Mutations in a minibinder against a Bronvirus DUF1499 domain-containing protein

The target is a DUF1499 domain-containing protein from Bronvirus, or possibly one domain of it.

Target sequence: MGRGRGKDPSSPGGRSRDSRPGTRSAWEAKVAAKPKNAQEYAVQMAESLGWEVEKPNVWTNQGMHAAGIETLTMRKGDAYVYATFTWPNGRIRTVDVRVNGFHEDMFGSERKDKRKAMKEILEKYGK

Starting binder sequence: MERSRRILKKFGLKNVEELEDEDALAIANHIAQEGKNKVISPRAKELFEEAQEYLSKGEVGEKFIEALEEFLEELYEEIKSQ

Here is the predicted structure of the unmutated complex.
Amino acid sequence: MGRGRGKDPSSPGGRSRDSRPGTRSAWEAKVAAKPKNAQEYAVQMAESLGWEVEKPNVWTNQGMHAAGIETLTMRKGDAYVYATFTWPNGRIRTVDVRVNGFHEDMFGSERKDKRKAMKEILEKYGK
Amino acid sequence: MERSRRILKKFGLKNVEELEDEDALAIANHIAQEGKNKVISPRAKELFEEAQEYLSKGEVGEKFIEALEEFLEELYEEIKSQ
């Protein structure tokens, strides 16, 4: 719809007073960033703490979905986190941490409060 | 899956007994993916390709597990010899 929309005032321009790019971008990003599941929470937390997040190659994850699992990796400095989640529900299952190539820490399905555990790992090893 | 967990311990994973079988398999496969280009042995390369073929079909049963485990043992020996 072009700039000539003035002839369509039933779509009031006044209601879109924040339509300019960037005007409320930071607020919208903050509100729209509410995670829909624990996997999304973990990704958002990792990125907010400066971790680079990526999935393994697409076909590897495709095969893991048959076992009900999705995986991803997170990297920051010398730290590397490999995480598994239920697929498609996105619940945290396991985390395996390497520092300078050495396995340093992990938690598995027995851990309670896995969102807190994930945050603690990302904070501890993301320094 | 006992063999898989012993292999993971050799690669340095801690607390592998706390993993469910599916999670141990995912981690084992990840290690295999990281090491696929470090093996010279034609047998190891064939084992990796066999395991990945099963995985690409979603066949994560006994045959996938055995191929993966044998590949990882070959990988470990090649890395250790360096």

All structures and binding outcomes here are computed predictions, and none comes from an assay.

1. What happens when the binder's loop residue Leu13 goes to Lys, in a starting design whose placement on the target is uncertain? The mutation is predicted to weaken binding, so the starting design stays as the parent, the best design so far. The variant's placement is also uncertain, but a charged side chain may be a poor substitute for a hydrophobic one here.

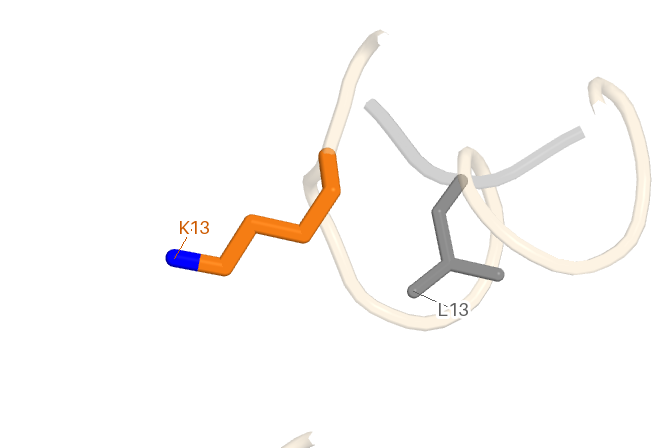
Leu13 to Lys, with the old binder laid onto the new pose, the old side chain gray and the new one orange; target residues, blue in these close-ups, are too distant to appear. The close-ups each come from a single predicted structure, whose polar contacts are dashed; the text follows the consensus of the predictions, so the two can differ.

2. His30, in the binder's second helix, has no known partner on the target. How does His30 to Val fare? It is a poorer predicted binder and is dropped. No reliable pose shows why, though valine lacks histidine's ring and hydrogen-bonding groups and is less suited to a helix.

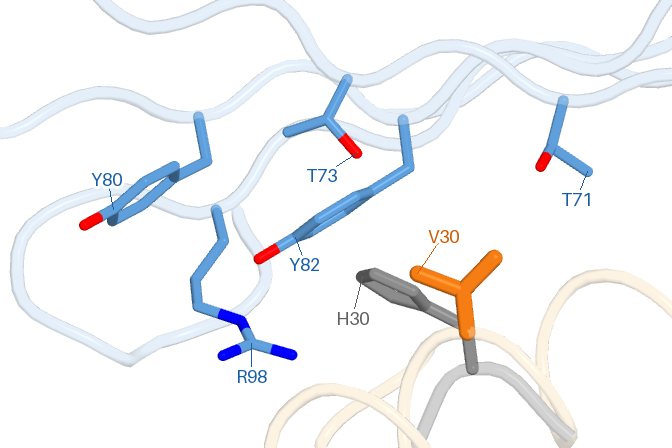
His30 to Val, with target Thr71, Thr73, Tyr80, Tyr82 and Arg98.

3. The contacts of Ala26, in the same helix, are also unknown. What does Ala26 to Ser do? Predicted binding is about the same, and the parent is kept. The pose remains unresolved, but the position seems to tolerate a small added hydroxyl.

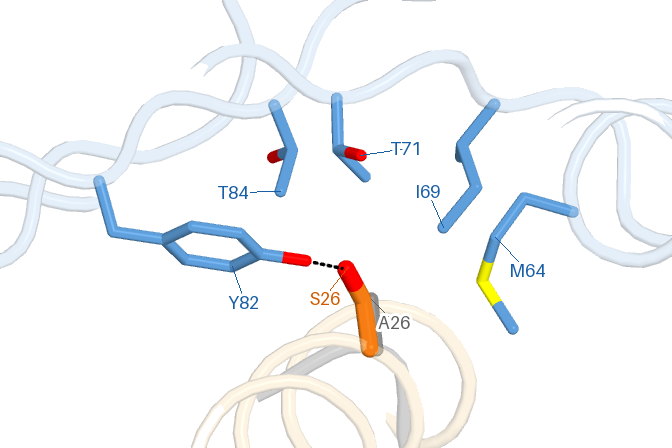
Ala26 to Ser, with target Met64, Ile69, Thr71, Tyr82 and Thr84.

4. How does Ala26 to Gly, at that same unplaced position, compare with the parent? It comes out behind in the prediction and is set aside. There are still no dependable contacts to read. Glycine lacks the side-chain carbon that alanine and serine share, and its flexibility may loosen the helix.

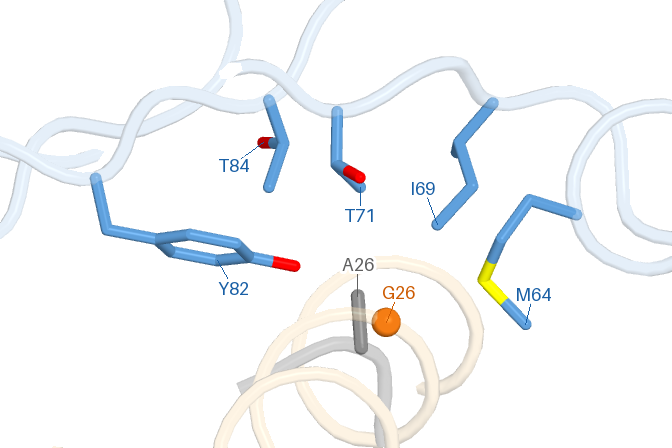
Ala26 to Gly, with target Met64, Ile69, Thr71, Tyr82 and Thr84.

5. The binder's Glu20 lies in a loop, with no established target contact. What follows from Glu20 to Ser? The variant underperforms in silico, so glutamate stays. Losing the negative charge or the longer reach could matter, but the model is too uncertain to say.

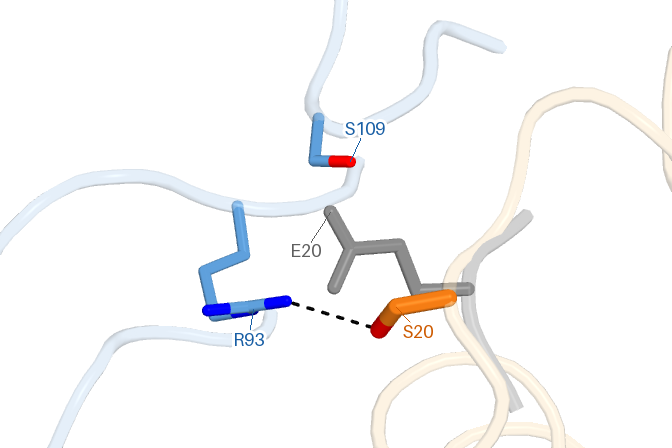
Glu20 to Ser, with target Arg93 and Ser109.

6. With the partners of binder Leu13 still undefined, what is the effect of Leu13 to Ile? The prediction is essentially level with the parent, which is retained. This variant has no settled pose either. Together with the lysine result, it suggests that hydrophobic character matters more here than exact branching.

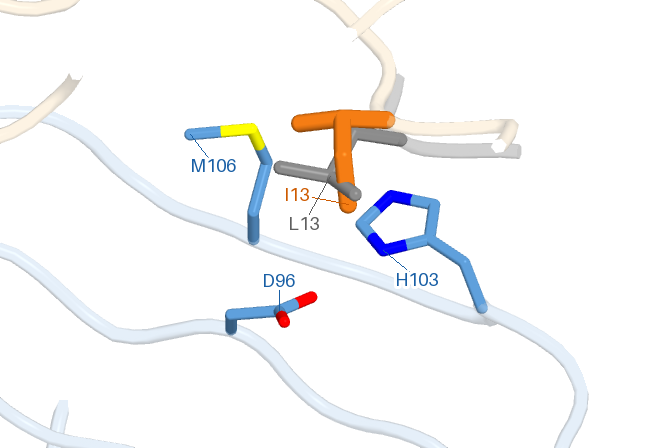
Leu13 to Ile, with target Asp96, His103 and Met106.

7. Ile27, in the binder's second helix, cannot be assigned a contact. What comes of Ile27 to Leu? The variant is predicted to bind more tightly and becomes the parent. The binder now takes a credible pose, with Leu27 against Tyr82 on a target strand. Leucine favors helices more than isoleucine does, and its shape may fit the aromatic ring better.

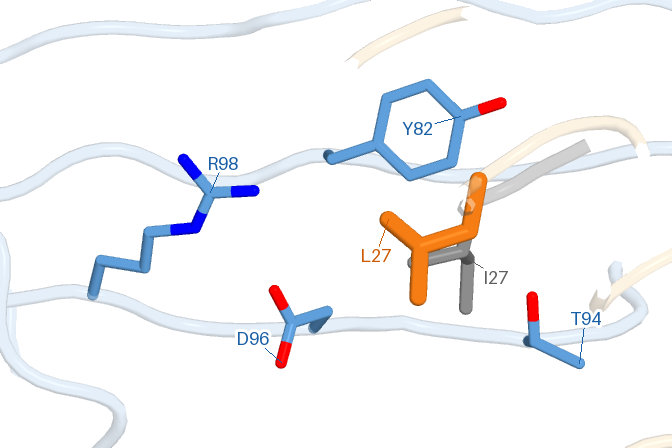
Ile27 to Leu, with target Tyr82, Thr94, Asp96 and Arg98.

8. Leu55, in the binder's third helix, rests on Gly63 in a target helix. How does Leu55 to Gln turn out? It is predicted to weaken binding and is not kept. The pose becomes uncertain again. Glycine leaves an open patch on a helix, which a nonpolar side chain probably covers better than a polar amide.

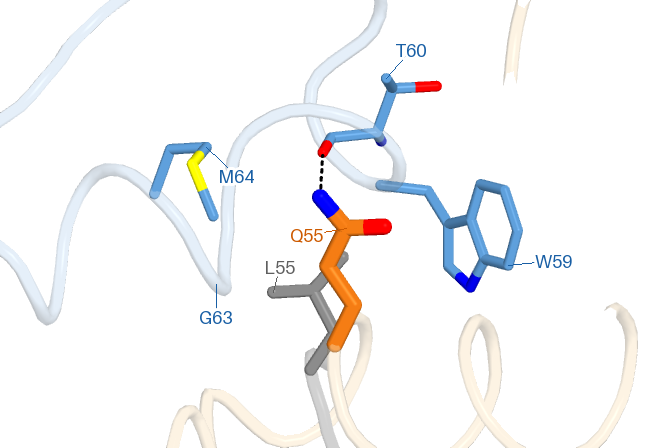
Leu55 to Gln, with target Trp59, Thr60, Gly63 and Met64.

9. Glu34, in the binder's second helix, forms a hydrogen bond with target Tyr80 and a salt bridge with target Arg98. What does Glu34 to Asp bring? This is a poorer predicted binder, and the parent stands. The variant cannot be placed reliably. Aspartate keeps the charge but is one carbon shorter, so it may fail to reach those partners.

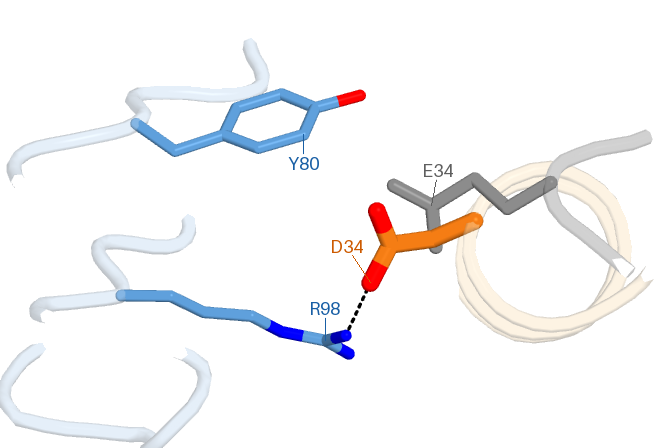
Glu34 to Asp, with target Tyr80 and Arg98.

10. Glu22, also in the second helix, lies against target Ile69. Where does Glu22 to Tyr land? It comes out far behind in the prediction and is discarded. No trustworthy pose remains. The bulky ring may crowd the site, and the mutation removes a negative charge near target Arg93.

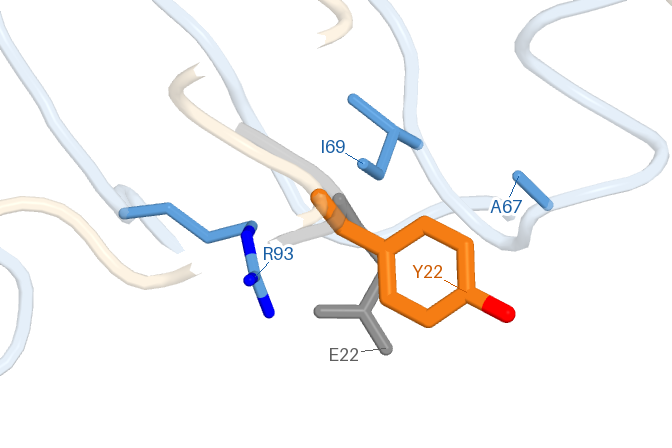
Glu22 to Tyr, with target Ala67, Ile69 and Arg93.

11. Given that binder Leu55 sits on target Gly63, what is the result of Leu55 to Lys? The variant is predicted to bind far more weakly, so leucine remains. As with glutamine, the placement becomes doubtful. Both results suggest a patch that prefers nonpolar cover, and burying a full charge would plausibly cost more than burying an amide.

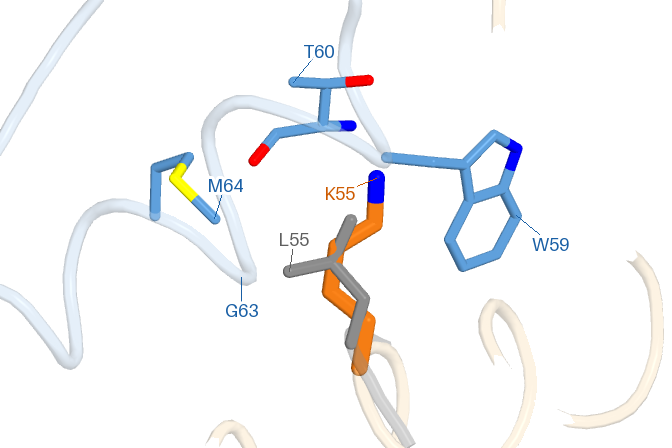
Leu55 to Lys, with the variant laid onto the earlier design's pose beside target Trp59, Thr60, Gly63 and Met64.

12. The binder's loop residue Leu19 nestles against target Thr94 and Met106. What difference does Leu19 to Phe make? Predicted binding hardly moves, and the parent is unchanged. Phe19 keeps both contacts and reaches target Gly108, while binder Glu20 loses a hydrogen bond to target Ser109. The gain and loss may offset each other, or neither may matter much.

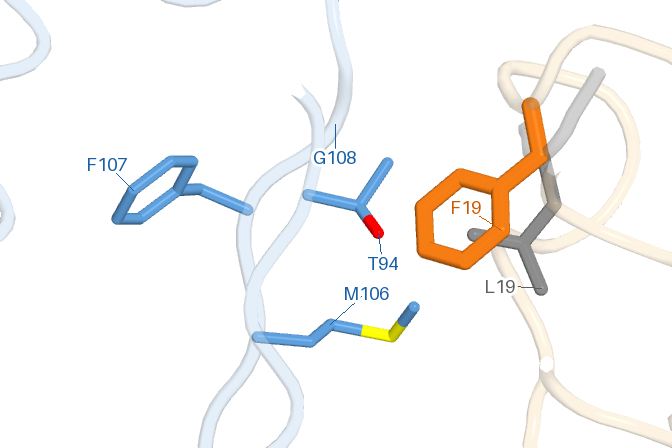
Leu19 to Phe, with target Thr94, Met106, Phe107 and Gly108.

13. Glu18, in the same loop, makes no lasting contact with the target. How does Glu18 to Asn perform? It is a far better predicted binder and takes over as the parent. Asn18 forms backbone hydrogen bonds with target Ser109 and lies against target Glu110. Binder Leu13 and Asn15 now meet target Met106, with Asn15 also bonding to its backbone, although binder Glu20 gives up its links to target Arg93 and Ser109. Removing a negative charge near Glu110 probably lets the two loops close together, and asparagine may suit the required backbone shape.

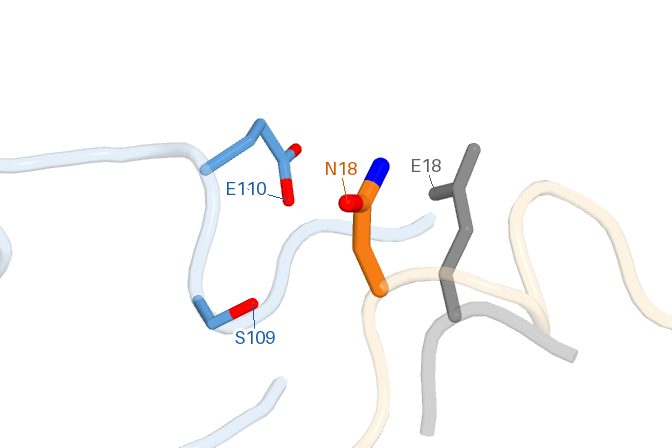
Glu18 to Asn, with target Ser109 and Glu110.

14. Ile31, in the binder's second helix, has no consistent target partner. What happens with Ile31 to Val? The variant underperforms by a wide margin in silico and is dropped. Val31 has no steady partner either. Binder Ala26 gains contact with target Ile69, but binder Asn15 loses its hold on target Met106 and Glu110. Local contacts do not explain this; the smaller side chain may disturb the binder's own packing and shift the loop.

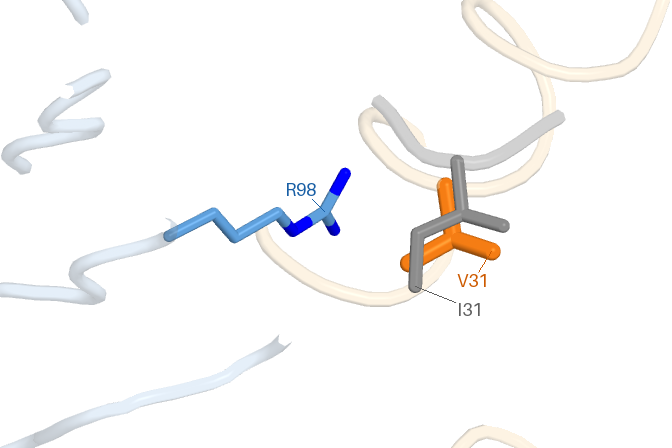
Ile31 to Val, with target Arg98.

15. Val60, in a binder loop, presses on Ala67 in a target helix. What is the outcome of Val60 to Leu? It outperforms the parent in silico and is carried forward. Leu60 only grazes target Gly63 and Ala67, and binder Leu55 and Phe64 lose contact with target Met64. However, binder Ala26 now meets target Tyr82, and binder His30 meets target Tyr80. The benefit seems indirect, perhaps from a small shift that seats the second helix better on the tyrosines.

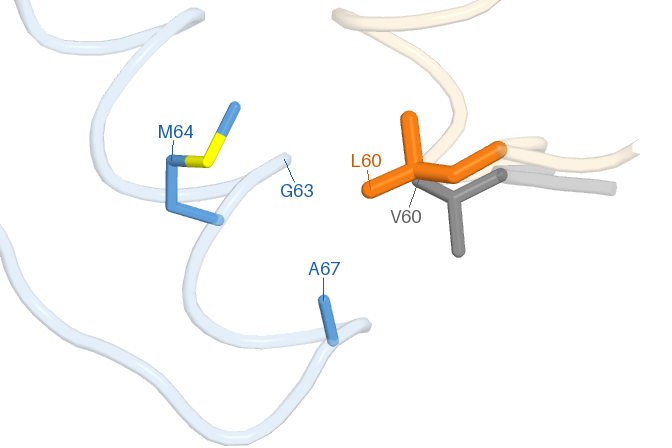
Val60 to Leu, with target Gly63, Met64 and Ala67.

16. In this parent, binder Glu22 touches target Ile69 and forms a salt bridge with target Arg93. How does Glu22 to Lys compare? It is predicted to weaken binding greatly and is not adopted. Lys22 still touches Ile69 and bonds to the backbone of target Ala67, but it puts a positive charge beside Arg93. Binder Glu20 pairs with that arginine instead, while binder Asn15 and Ala26 lose contacts. Since tyrosine also fares badly, losing the acid at position 22 is the likely shared cause.

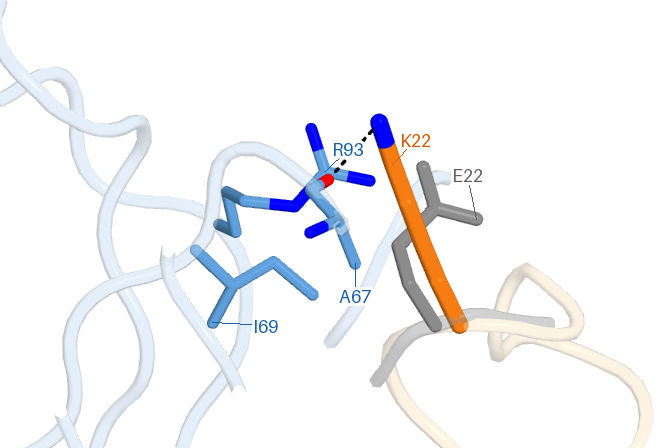
Glu22 to Lys, with target Ala67, Ile69 and Arg93.

17. Asn29, in the binder's second helix, only brushes target Thr60 and Met64. What does Asn29 to Leu do? The variant comes out far behind in the prediction, and the parent is kept. Leu29 packs against both residues, but binder Asn15 loses its hydrogen bond to target Glu110, Asn18 loses its backbone pairing with target Ser109, and Ala26 leaves target Tyr82. The larger side chain may wedge the binder away from more valuable contacts.

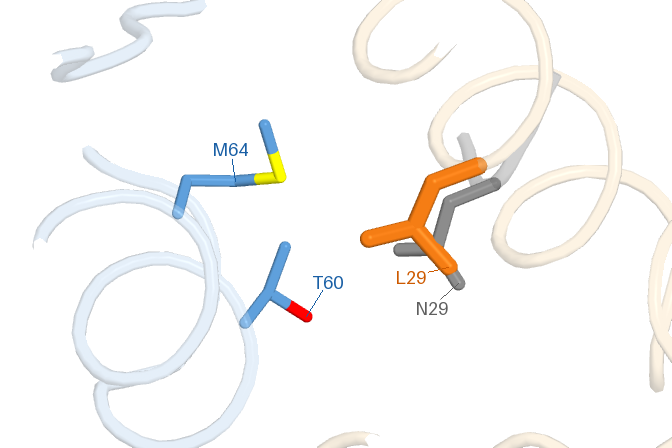
Asn29 to Leu, with target Thr60 and Met64.

The best design overall is variant 15, which carries Ile27 to Leu, Glu18 to Asn and Val60 to Leu. It is predicted to bind far more tightly than the starting design, and its modelled interface is well defined.

Final binder sequence: MERSRRILKKFGLKNVENLEDEDALALANHIAQEGKNKVISPRAKELFEEAQEYLSKGELGEKFIEALEEFLEELYEEIKSQ

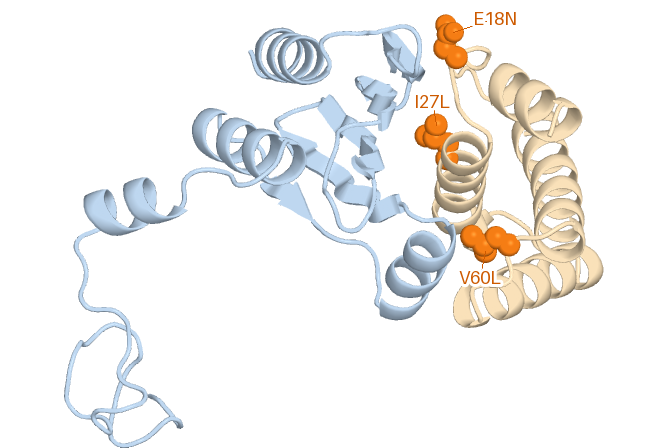
The whole final complex, with the target pale blue, the binder pale orange and the side chains that differ from the start shown as orange spheres.

For this target, the predictions favor a binder helix laid across the strands. It needs a small residue such as Ala26 against target Tyr82, leucine at 27 against Tyr82 and Asp96, and His30 against Tyr80 and Tyr82. Acids answer the target's arginines: binder Glu22 and Asp23 pair with Arg93, and the full length of Glu34 reaches Arg98. Asp23 is untested by mutation, as are binder Gln33 and Ser56, which meet target Thr60 and Trp59.

In the loop before that helix, the predictions favor hydrophobic side chains at 13 and 19 around target Met106, with Asn15 and neutral Asn18 hydrogen-bonding along the target's Met106 to Glu110 stretch. On the target's helical side, they favor nonpolar Leu55 over Thr60 and Gly63, with leucine at binder position 60.

They disfavor losing the acid at binder position 22 or 20, shortening Glu34 or Ile31, placing polar or charged residues at 55, and using lysine at 13, glycine at 26, valine at 30 or leucine at 29. Added packing at one position is of little use in these models when it costs the loop's hydrogen bonds or the contacts with the target's tyrosines.